# Nanobody design against an HPr family protein

The binder covers a surface of a Bacillota PTS HPr component family protein where a leucine-rich helix lies beside strands and loops carrying both nonpolar and acidic side chains.

Target sequence: MKTQIKLQDIDGAKEFVRAAVKCDFDIDVYYNRIALDAKSVLGILSLDPRHPITVDFDGENAGLNEVLEKYAI

Starting nanobody (VHH): EVQLVESGGGLVQPGGSLRLSCAASGRPLSLYISAWYRQAPGKGRELVAGISRYGLIYYADSVKGRFTISRDNAKNTLYLQMNSLRPEDTAVYYCAAIEVIGGPTRRNRARLHYYWGQGTLVTVSS

Predicted starting complex, target first:
């Protein structure tokens, strides 16, 4: 599954990482030709929060889906 | 290469305060994610607080409200103000400068590359 989101600020970034770490599958974040681990808080904090990111994963988790819908663009 | 030197560790009673400093040289700290890590005896190194290049600040839940991270770009120095110290805060504290390297694809993901200081010991004991 691929979807685009915009985290907006530190609270959005923290919410996203907290949801991602609860998943038992890998979650990739693509930003400006860089592929990052969604479960790495410092990796996600390295991104400009004003720019959209692409979230890519194979799996299902309700908590992750709620966050993706909340920040969907 | 950025070089990092920590100072300010020591022995303090529970409830006390310490201010850690991390002087950087070679490269400006503003080019990196700046962070404090700590390592208690027999445990892995854990992230305590970080400042992104964009000014976003992160704290581990265990220190939120008690510790304050700051960066003075003019002095090229990172700080950690530690208040209301507890015995479980006892650890060697490390300054880190972190950059993202490589990684345009899933198979060749970007990695965090760390530059570490030598560490400074903080002991909180009755």
């Amino acid at each position: 599954m691929k979807t685009q989101i915009k985290l907006q600020d530190i609270d959005g970034a923290k919410e996203f990482v907290r949801a991602a770490v609860k998943c038992d599958f890998d979650i990739d974040v693509y930003y400006n030709r860089i592929a990052l681990d969604a479960k790495s808080v410092l990796g996600i904090l390295s991104l400009d929060p004003r720019h959209p990111i692409t979230v890519d994963f194979d799996g299902e988790n309700a908590g992750l889906n709620e966050v993706l819908e909340k920040y969907a663009i | 290469e950025v070089q990092l030197v920590e100072s300010g560790g020591g022995l303090v009673q529970p409830g006390g305060s310490l201010r850690l400093s991390c002087a950087a040289s070679g490269r400006p700290l503003s080019l990196y994610i700046s962070a404090w890590y700590r390592q208690a005896p027999g445990k892995g190194r854990e992230l305590v607080a970080g400042i992104s290049r964009y000014g976003l600040i992160y704290y581990a839940d265990s220190v939120k409200g008690r510790f304050t991270i700051s960066r003075d770009n003019a002095k090229n120095t990172l700080y950690l103000q530690m208040n209301s110290l507890r015995p479980e805060d006892t650890a060697v504290y490390y300054c880190a400068a972190i950059e993202v390297i490589g990684g345009p694809t899933r198979r060749n993901r970007a990695r965090l590359h760390y530059y570490w200081g030598q560490g400074t010991l903080v002991t909180v004991s009755s």

All structures and effects on binding described here come from computational prediction, not from experiments. Residues are numbered sequentially along each chain, without an antibody numbering scheme.

At the start, the binder's CDR1, CDR2 and framework meet the target helix around Leu42 and Leu45. CDR3 touches the same helix and extends to the strand residues Asp28 and Ala35 to Asp37. Each candidate is made from and compared with the parent sequence, the best design up to that point. All replacements are in the binder.

Candidate 1. L56F+I98L+G103R+R106K is predicted to be harmful. In the parent sequence, Leu56 rests on target Leu45 and Pro49, Ile98 grazes Leu42, Gly103 forms a backbone hydrogen bond with Ala35, and Arg106 makes salt bridges to Asp28 and Asp56. The candidate cannot be placed reliably on the target. Several interactions could be disturbed at once, so no single replacement can be blamed.

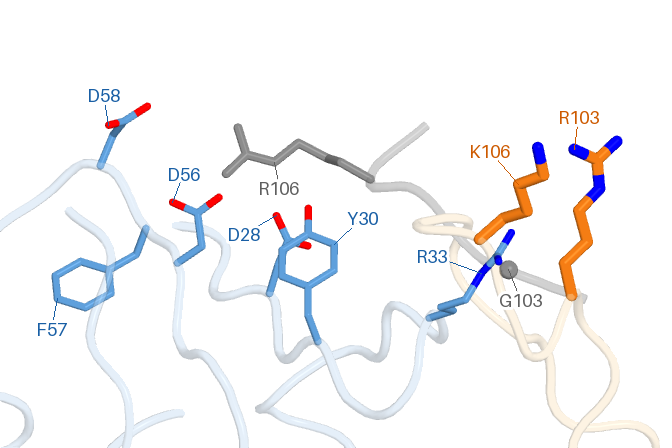
R106K and G103R are laid onto the parent's pose near target Asp28, Tyr30, Arg33 and Asp56, with old side chains in gray, new ones in orange and target residues in blue. These views use one predicted model apiece and draw its polar contacts as dashes; the discussion ignores those that don't recur across predictions.

Candidate 2. S52T is expected to hurt. Ser52 in CDR2 only brushes target Leu45, yet with threonine there is no dependable model of the complex. The hydroxyl is retained, which suggests that the added methyl branch is hard to accommodate here.

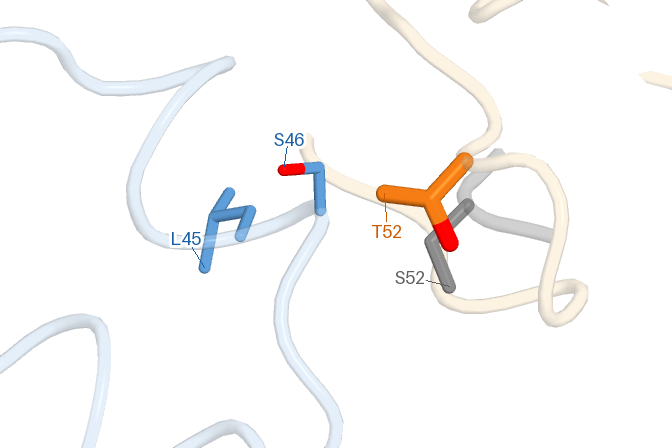
S52T is shown beside target Leu45 and Ser46.

Candidate 3. R109G is predicted to be deleterious. Arg109 in CDR3 forms a salt bridge with target Asp28, hydrogen bonds to the Ile27 backbone and lies against Ala35 and Asp37. Glycine has no side chain to do this work and may also loosen the loop, which would explain why the binder's position becomes uncertain.

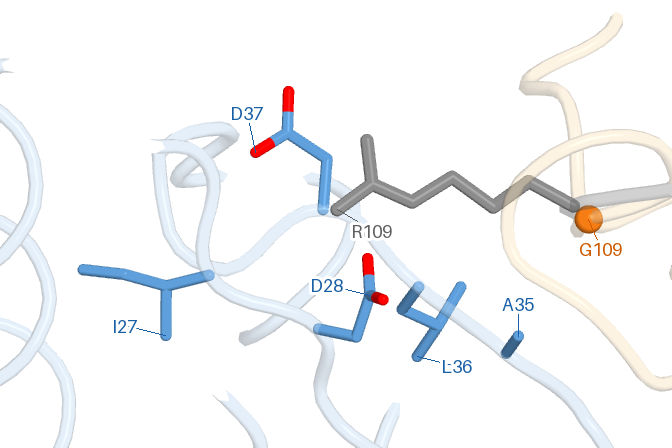
R109G is shown with target Ile27, Asp28, Ala35 and Asp37.

Candidate 4. With L112D, the nanobody is predicted to bind worse. Leu112 in CDR3 makes a hydrophobic contact with target Leu42, and no convincing arrangement emerges for the aspartate version. The likely cost is that of putting a charge, stripped of some of its water, against a nonpolar side chain.

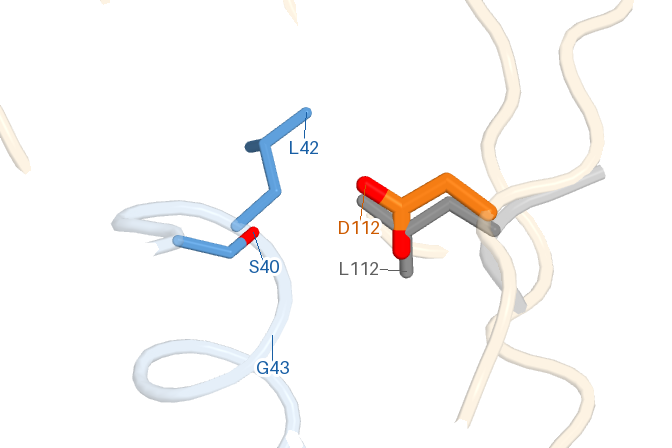
L112D appears next to target Ser40, Leu42 and Gly43.

Candidate 5. A110G is predicted to be neutral. Glycine gives up the contact between binder Ala110 and target Leu36 but keeps the main-chain hydrogen bond with target Ala35. The methyl group therefore seems dispensable. With no gain, the parent sequence stays as it is.

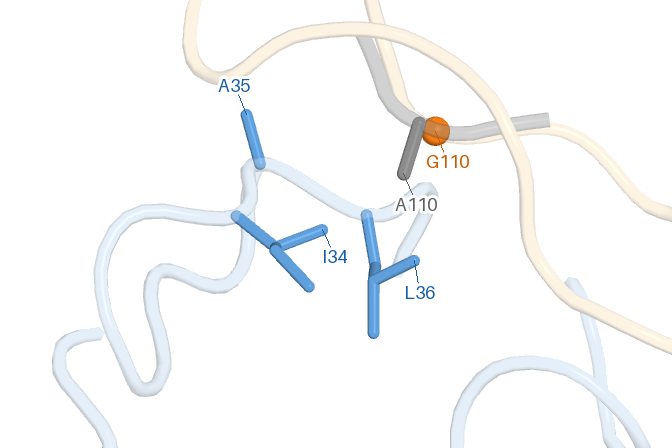
A110G is shown along target Ile34, Ala35 and Leu36.

Candidate 6. Y114M is predicted to be harmless, though it is not adopted. Tyr114 in CDR3 just reaches target Leu42, and methionine makes no lasting contact. The ring apparently contributes little at this edge of the interface.

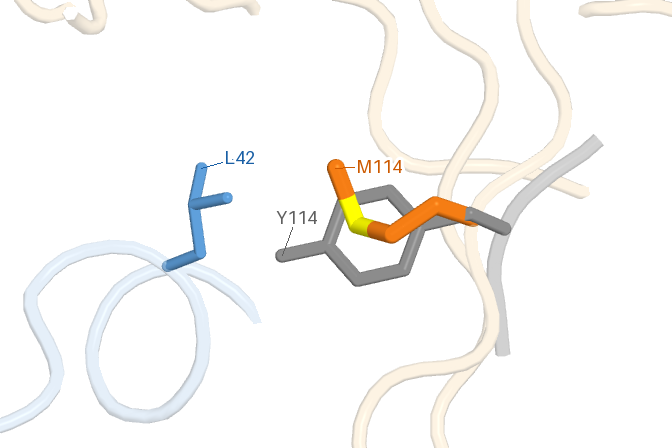
Y114M is shown near target Leu42.

Candidate 7. For A110V, the predicted effect is harmful. Binder Ala110 sits against target Leu36 while its backbone pairs with Ala35, and the valine version has no trustworthy placement. Since glycine is tolerated, a size limit is plausible: a branched side chain may hold the two backbones apart.

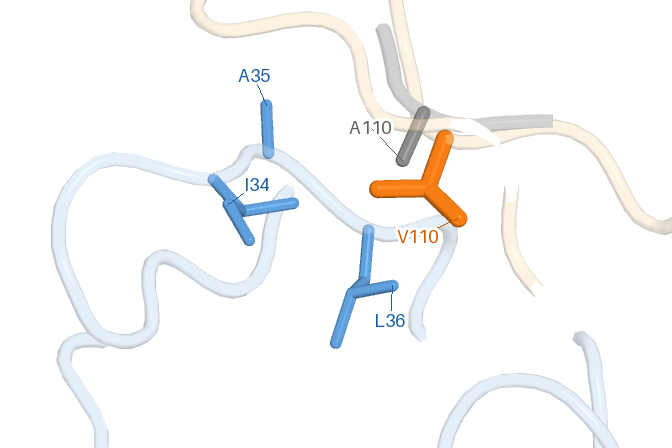
A110V appears alongside target Ile34, Ala35 and Leu36.

Candidate 8. Y54V is expected neither to help nor to hurt. Tyr54 in CDR2 lies against the target loop at Leu47 and Asp48, whereas the shorter valine has no steady partner. A contact can evidently be present in a model without adding much. The parent sequence keeps its tyrosine.

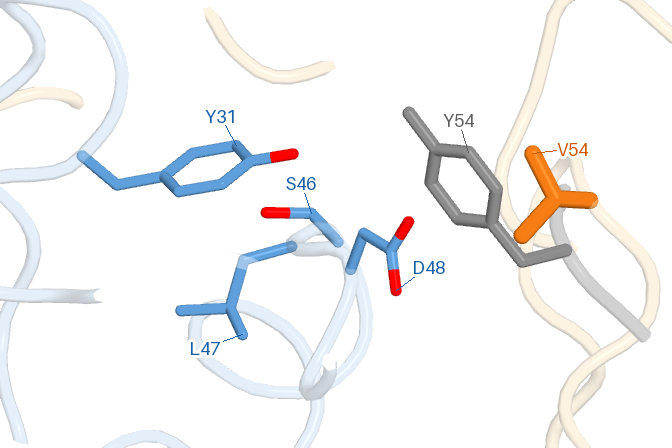
Y54V is shown with target Tyr31, Ser46, Leu47 and Asp48.

Candidate 9. R53H leaves predicted binding about the same and is not carried forward. Both arginine and histidine at this CDR2 position only skim target Ser46, so neither length nor positive charge appears important here.

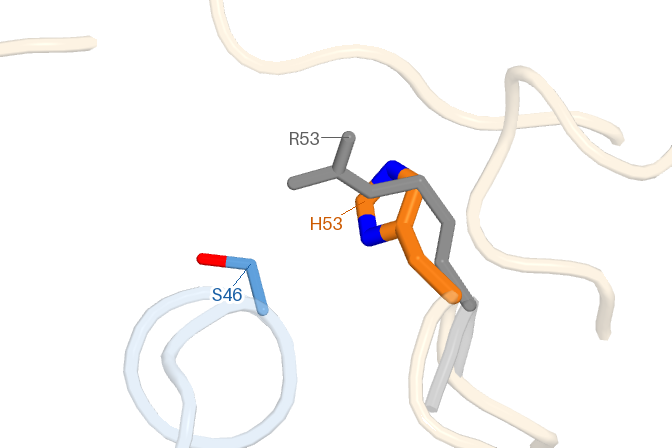
R53H is shown beside target Ser46.

Candidate 10. I33V is predicted to be neutral. Ile33 in CDR1 touches target Leu42 and Ser46, while valine keeps only Ser46, and binder Tyr58 also loses its contact with target Leu45. The interface seems to absorb this thinner packing, and the parent sequence is unchanged.

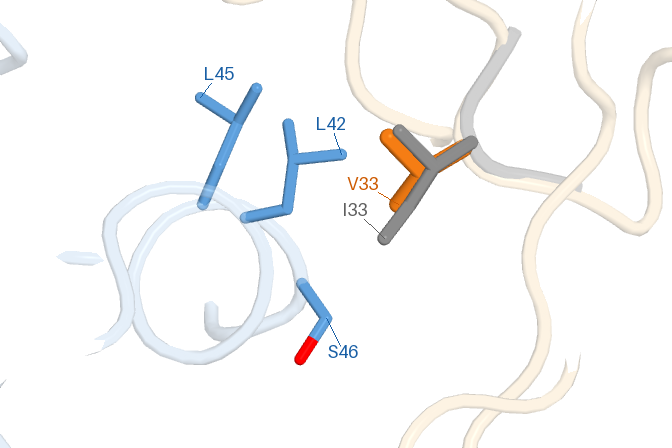
I33V is shown with target Leu42, Leu45 and Ser46.

Candidate 11. P104L is expected to make little difference and is not retained. Pro104 in CDR3 lightly touches target Tyr30 and Arg33 to Ala35, while leucine grazes only Arg33. Binder Arg109 also stops packing against target Ala35. These contacts appear to matter little.

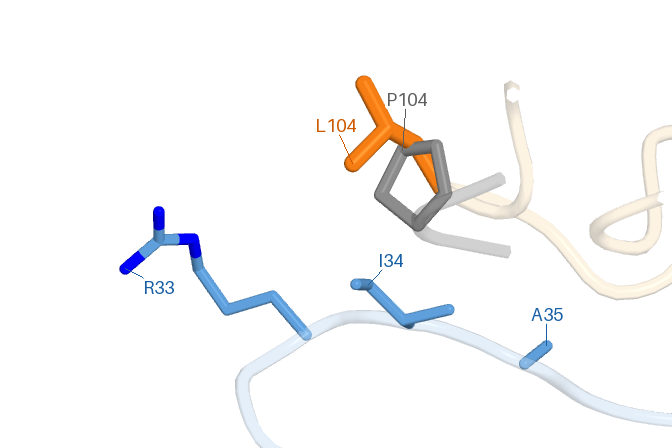
P104L appears near target Arg33, Ile34 and Ala35.

Candidate 12. I33L+G55D+V100L+R109W is predicted to be beneficial and becomes the parent sequence. Trp109 gives up arginine's salt bridge and its bond to the target Ile27 backbone, but spreads over target Asp26, Ala35, Leu36 and Asp37 and hydrogen bonds to Asp28. An indole plausibly suits this patch because it combines a broad face with a hydrogen-bond donor. Binder Leu100 settles against target Ser46, which valine only brushes, while Leu33 keeps Leu42 and leaves Ser46. Binder Asp55, like the glycine it replaces, makes no steady contact. Elsewhere, binder Leu56 gains target Asp9, and framework Tyr37 loses target Leu42. Tryptophan shows the largest change in contacts, but its share of the gain is not isolated.

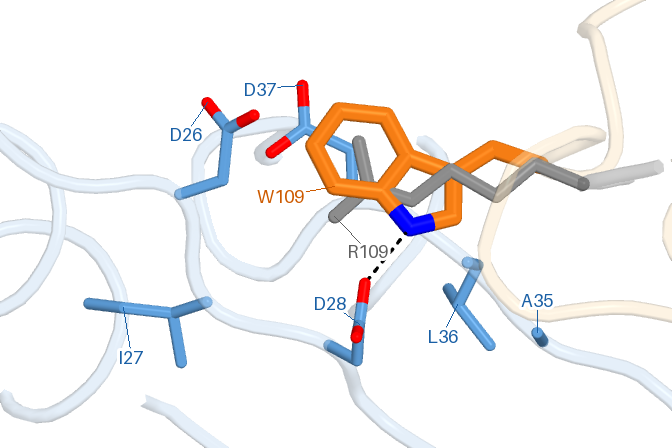
R109W is shown with target Asp26, Asp28, Ala35, Leu36 and Asp37.

Candidate 13. L33V+N108D+W109R+L112Y is predicted to bind worse than the new parent sequence. Arg109 forms salt bridges with target Asp28 and Asp37 but lacks tryptophan's packing on Asp26 and Leu36. Tyr112 keeps target Leu42 and bonds to the Gly43 backbone, Val33 shifts from Leu42 to Leu45 and Ser46, and position 108 still has no stable partner. Target Leu42 gains binder Tyr114 but loses framework Leu47. The added polar bonds apparently do not offset the other changes, though the cause cannot be assigned to one replacement.

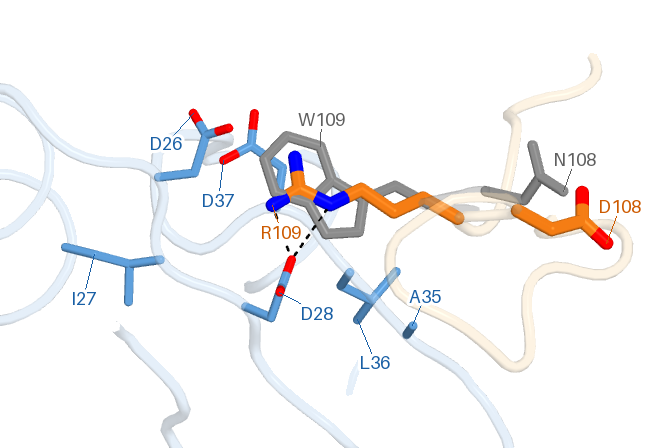
W109R and N108D are shown with target Asp26, Asp28, Leu36 and Asp37.

Candidate 14. L100Q is expected to hurt. Glutamine in CDR3 preserves leucine's packing against target Ser46 and adds hydrogen bonds to Ser46 and the Gly43 backbone, so the contacts alone do not explain the result. One possibility is that these bonds fail to repay the cost of taking the amide out of water.

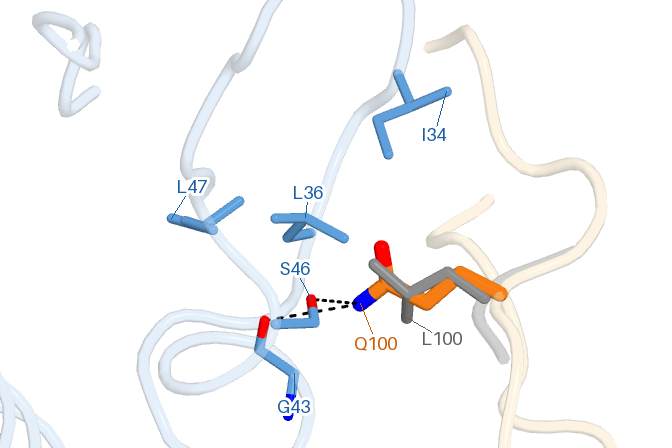
L100Q appears among target Ile34, Leu36, Gly43, Ser46 and Leu47.

Candidate 15. S52H is predicted to be strongly deleterious. Serine makes only a glancing contact with target Leu45, and with histidine the complex is no longer modelled reliably. Together with the milder loss from threonine, this points to a cramped position where a larger side chain costs more.

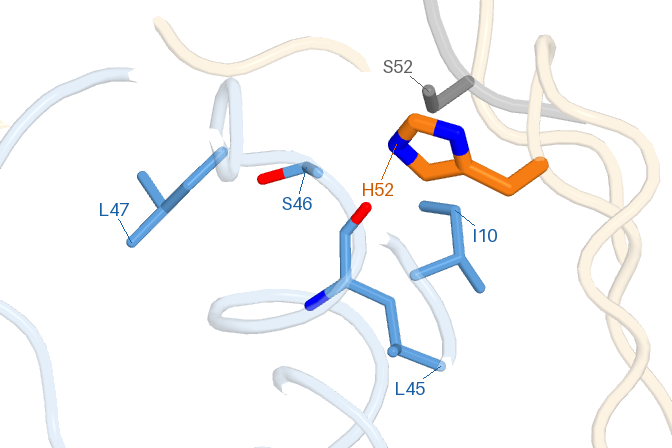
S52H is shown with target Ile10, Leu45, Ser46 and Leu47.

Candidate 16. The combination L33I+I57T+I101R+L112Y is predicted to be harmful. Ile33 trades target Leu42 for Leu45 and Ser46, Thr57 grazes Lys14 as well as Ile10, and position 101 remains without steady contact. Tyr112 again bonds to the target Gly43 backbone. Binder Ser52 gains packing on target Leu45, but binder Leu47, Tyr54 and Leu56 lose target Leu42, Pro49 and Asp9, respectively. Candidate 13 also removes Leu33 and introduces Tyr112, so disturbed packing around target Leu42 is a reasonable but unproven explanation.

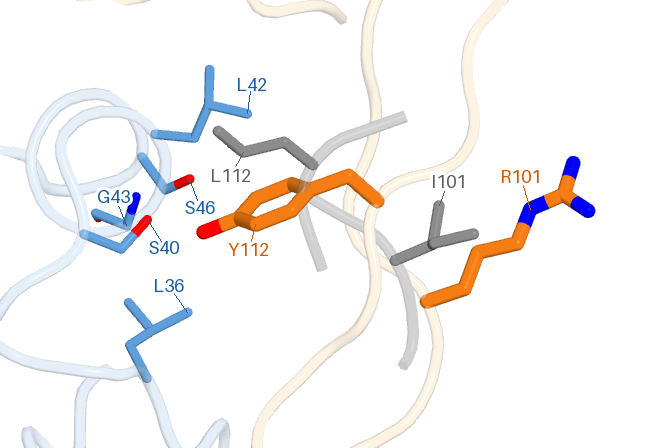
L112Y and I101R are shown with target Leu36, Leu42, Gly43 and Ser46.

Candidate 17. P104Q is predicted to be helpful and is carried into the parent sequence. Glutamine, like proline, only skims target Arg33, and binder Leu100 loses its packing on target Ser46, so the contacts offer no explanation. Leucine here is neutral in the starting design, which hints that polarity or the changed surroundings matter more than simply removing proline.

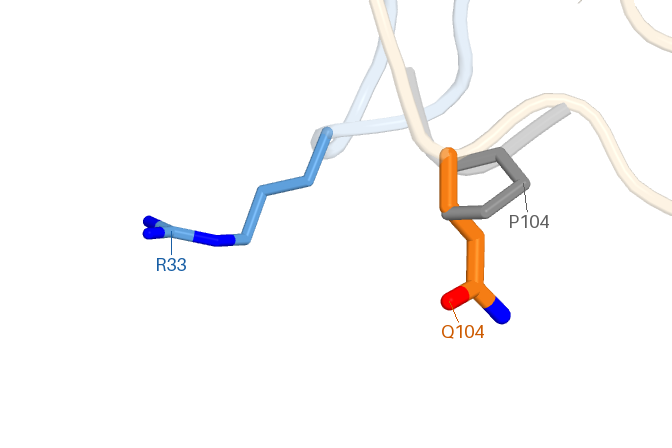
P104Q is shown beside target Arg33.

Candidate 18. With Y58L, the nanobody is predicted to bind far better, and the replacement is kept. Leucine in CDR2 retains tyrosine's contacts with target Val41 and Leu45 and adds Lys14. Binder Leu100 regains target Ser46 while leaving Leu36, framework Leu47 loses target Leu42, and binder Arg106 loses its salt bridge to Asp28. A compact aliphatic group may fit this helical surface better than the aromatic ring, enough to outweigh those losses.

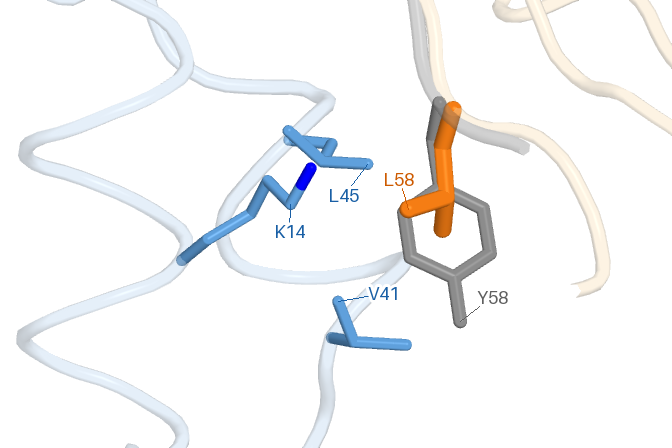
Y58L is shown with target Lys14, Val41 and Leu45.

The best design is candidate 18, which carries I33L+G55D+Y58L+V100L+P104Q+R109W. It is predicted to bind far better than the starting nanobody, and its interface is modelled with confidence.

Final sequence: EVQLVESGGGLVQPGGSLRLSCAASGRPLSLYLSAWYRQAPGKGRELVAGISRYDLILYADSVKGRFTISRDNAKNTLYLQMNSLRPEDTAVYYCAAIELIGGQTRRNWARLHYYWGQGTLVTVSS

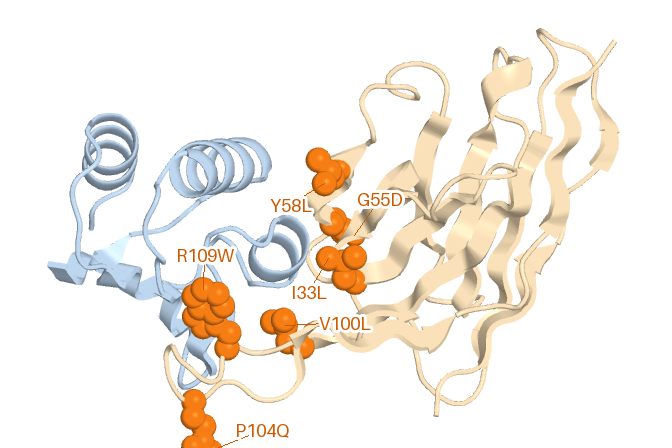
The whole final complex shows the target in pale blue and the binder in pale orange, with side chains that differ from the start as orange spheres.

Against this target, the predictions favor aliphatic packing over the helix from Val41 to Ser46. Binder Leu58, against target Lys14, Val41 and Leu45, has the clearest support. Binder Leu33 and Leu112 cover target Leu42, Leu56 reaches from Leu45 to Asp9, Ile10 and Pro49, and Leu100 rests on Ser46.

On the strands, the favored design pairs the backbones of binder Gly103 and Ala110 with target Ala35. Position 109 appears to need a large side chain that can both pack and bond to target Asp28, with tryptophan favored as part of a combination. Glutamine is preferred at binder position 104 for reasons the contacts do not show, while positions 53, 54 and 114 tolerate the replacements tried.

The predictions argue against enlarging binder Ser52 or Ala110, removing the side chain at 109, and placing aspartate at 112 or glutamine at 100. They favor keeping the apparently tight positions small and the helix-facing leucines nonpolar, even where a polar replacement offers extra hydrogen bonds.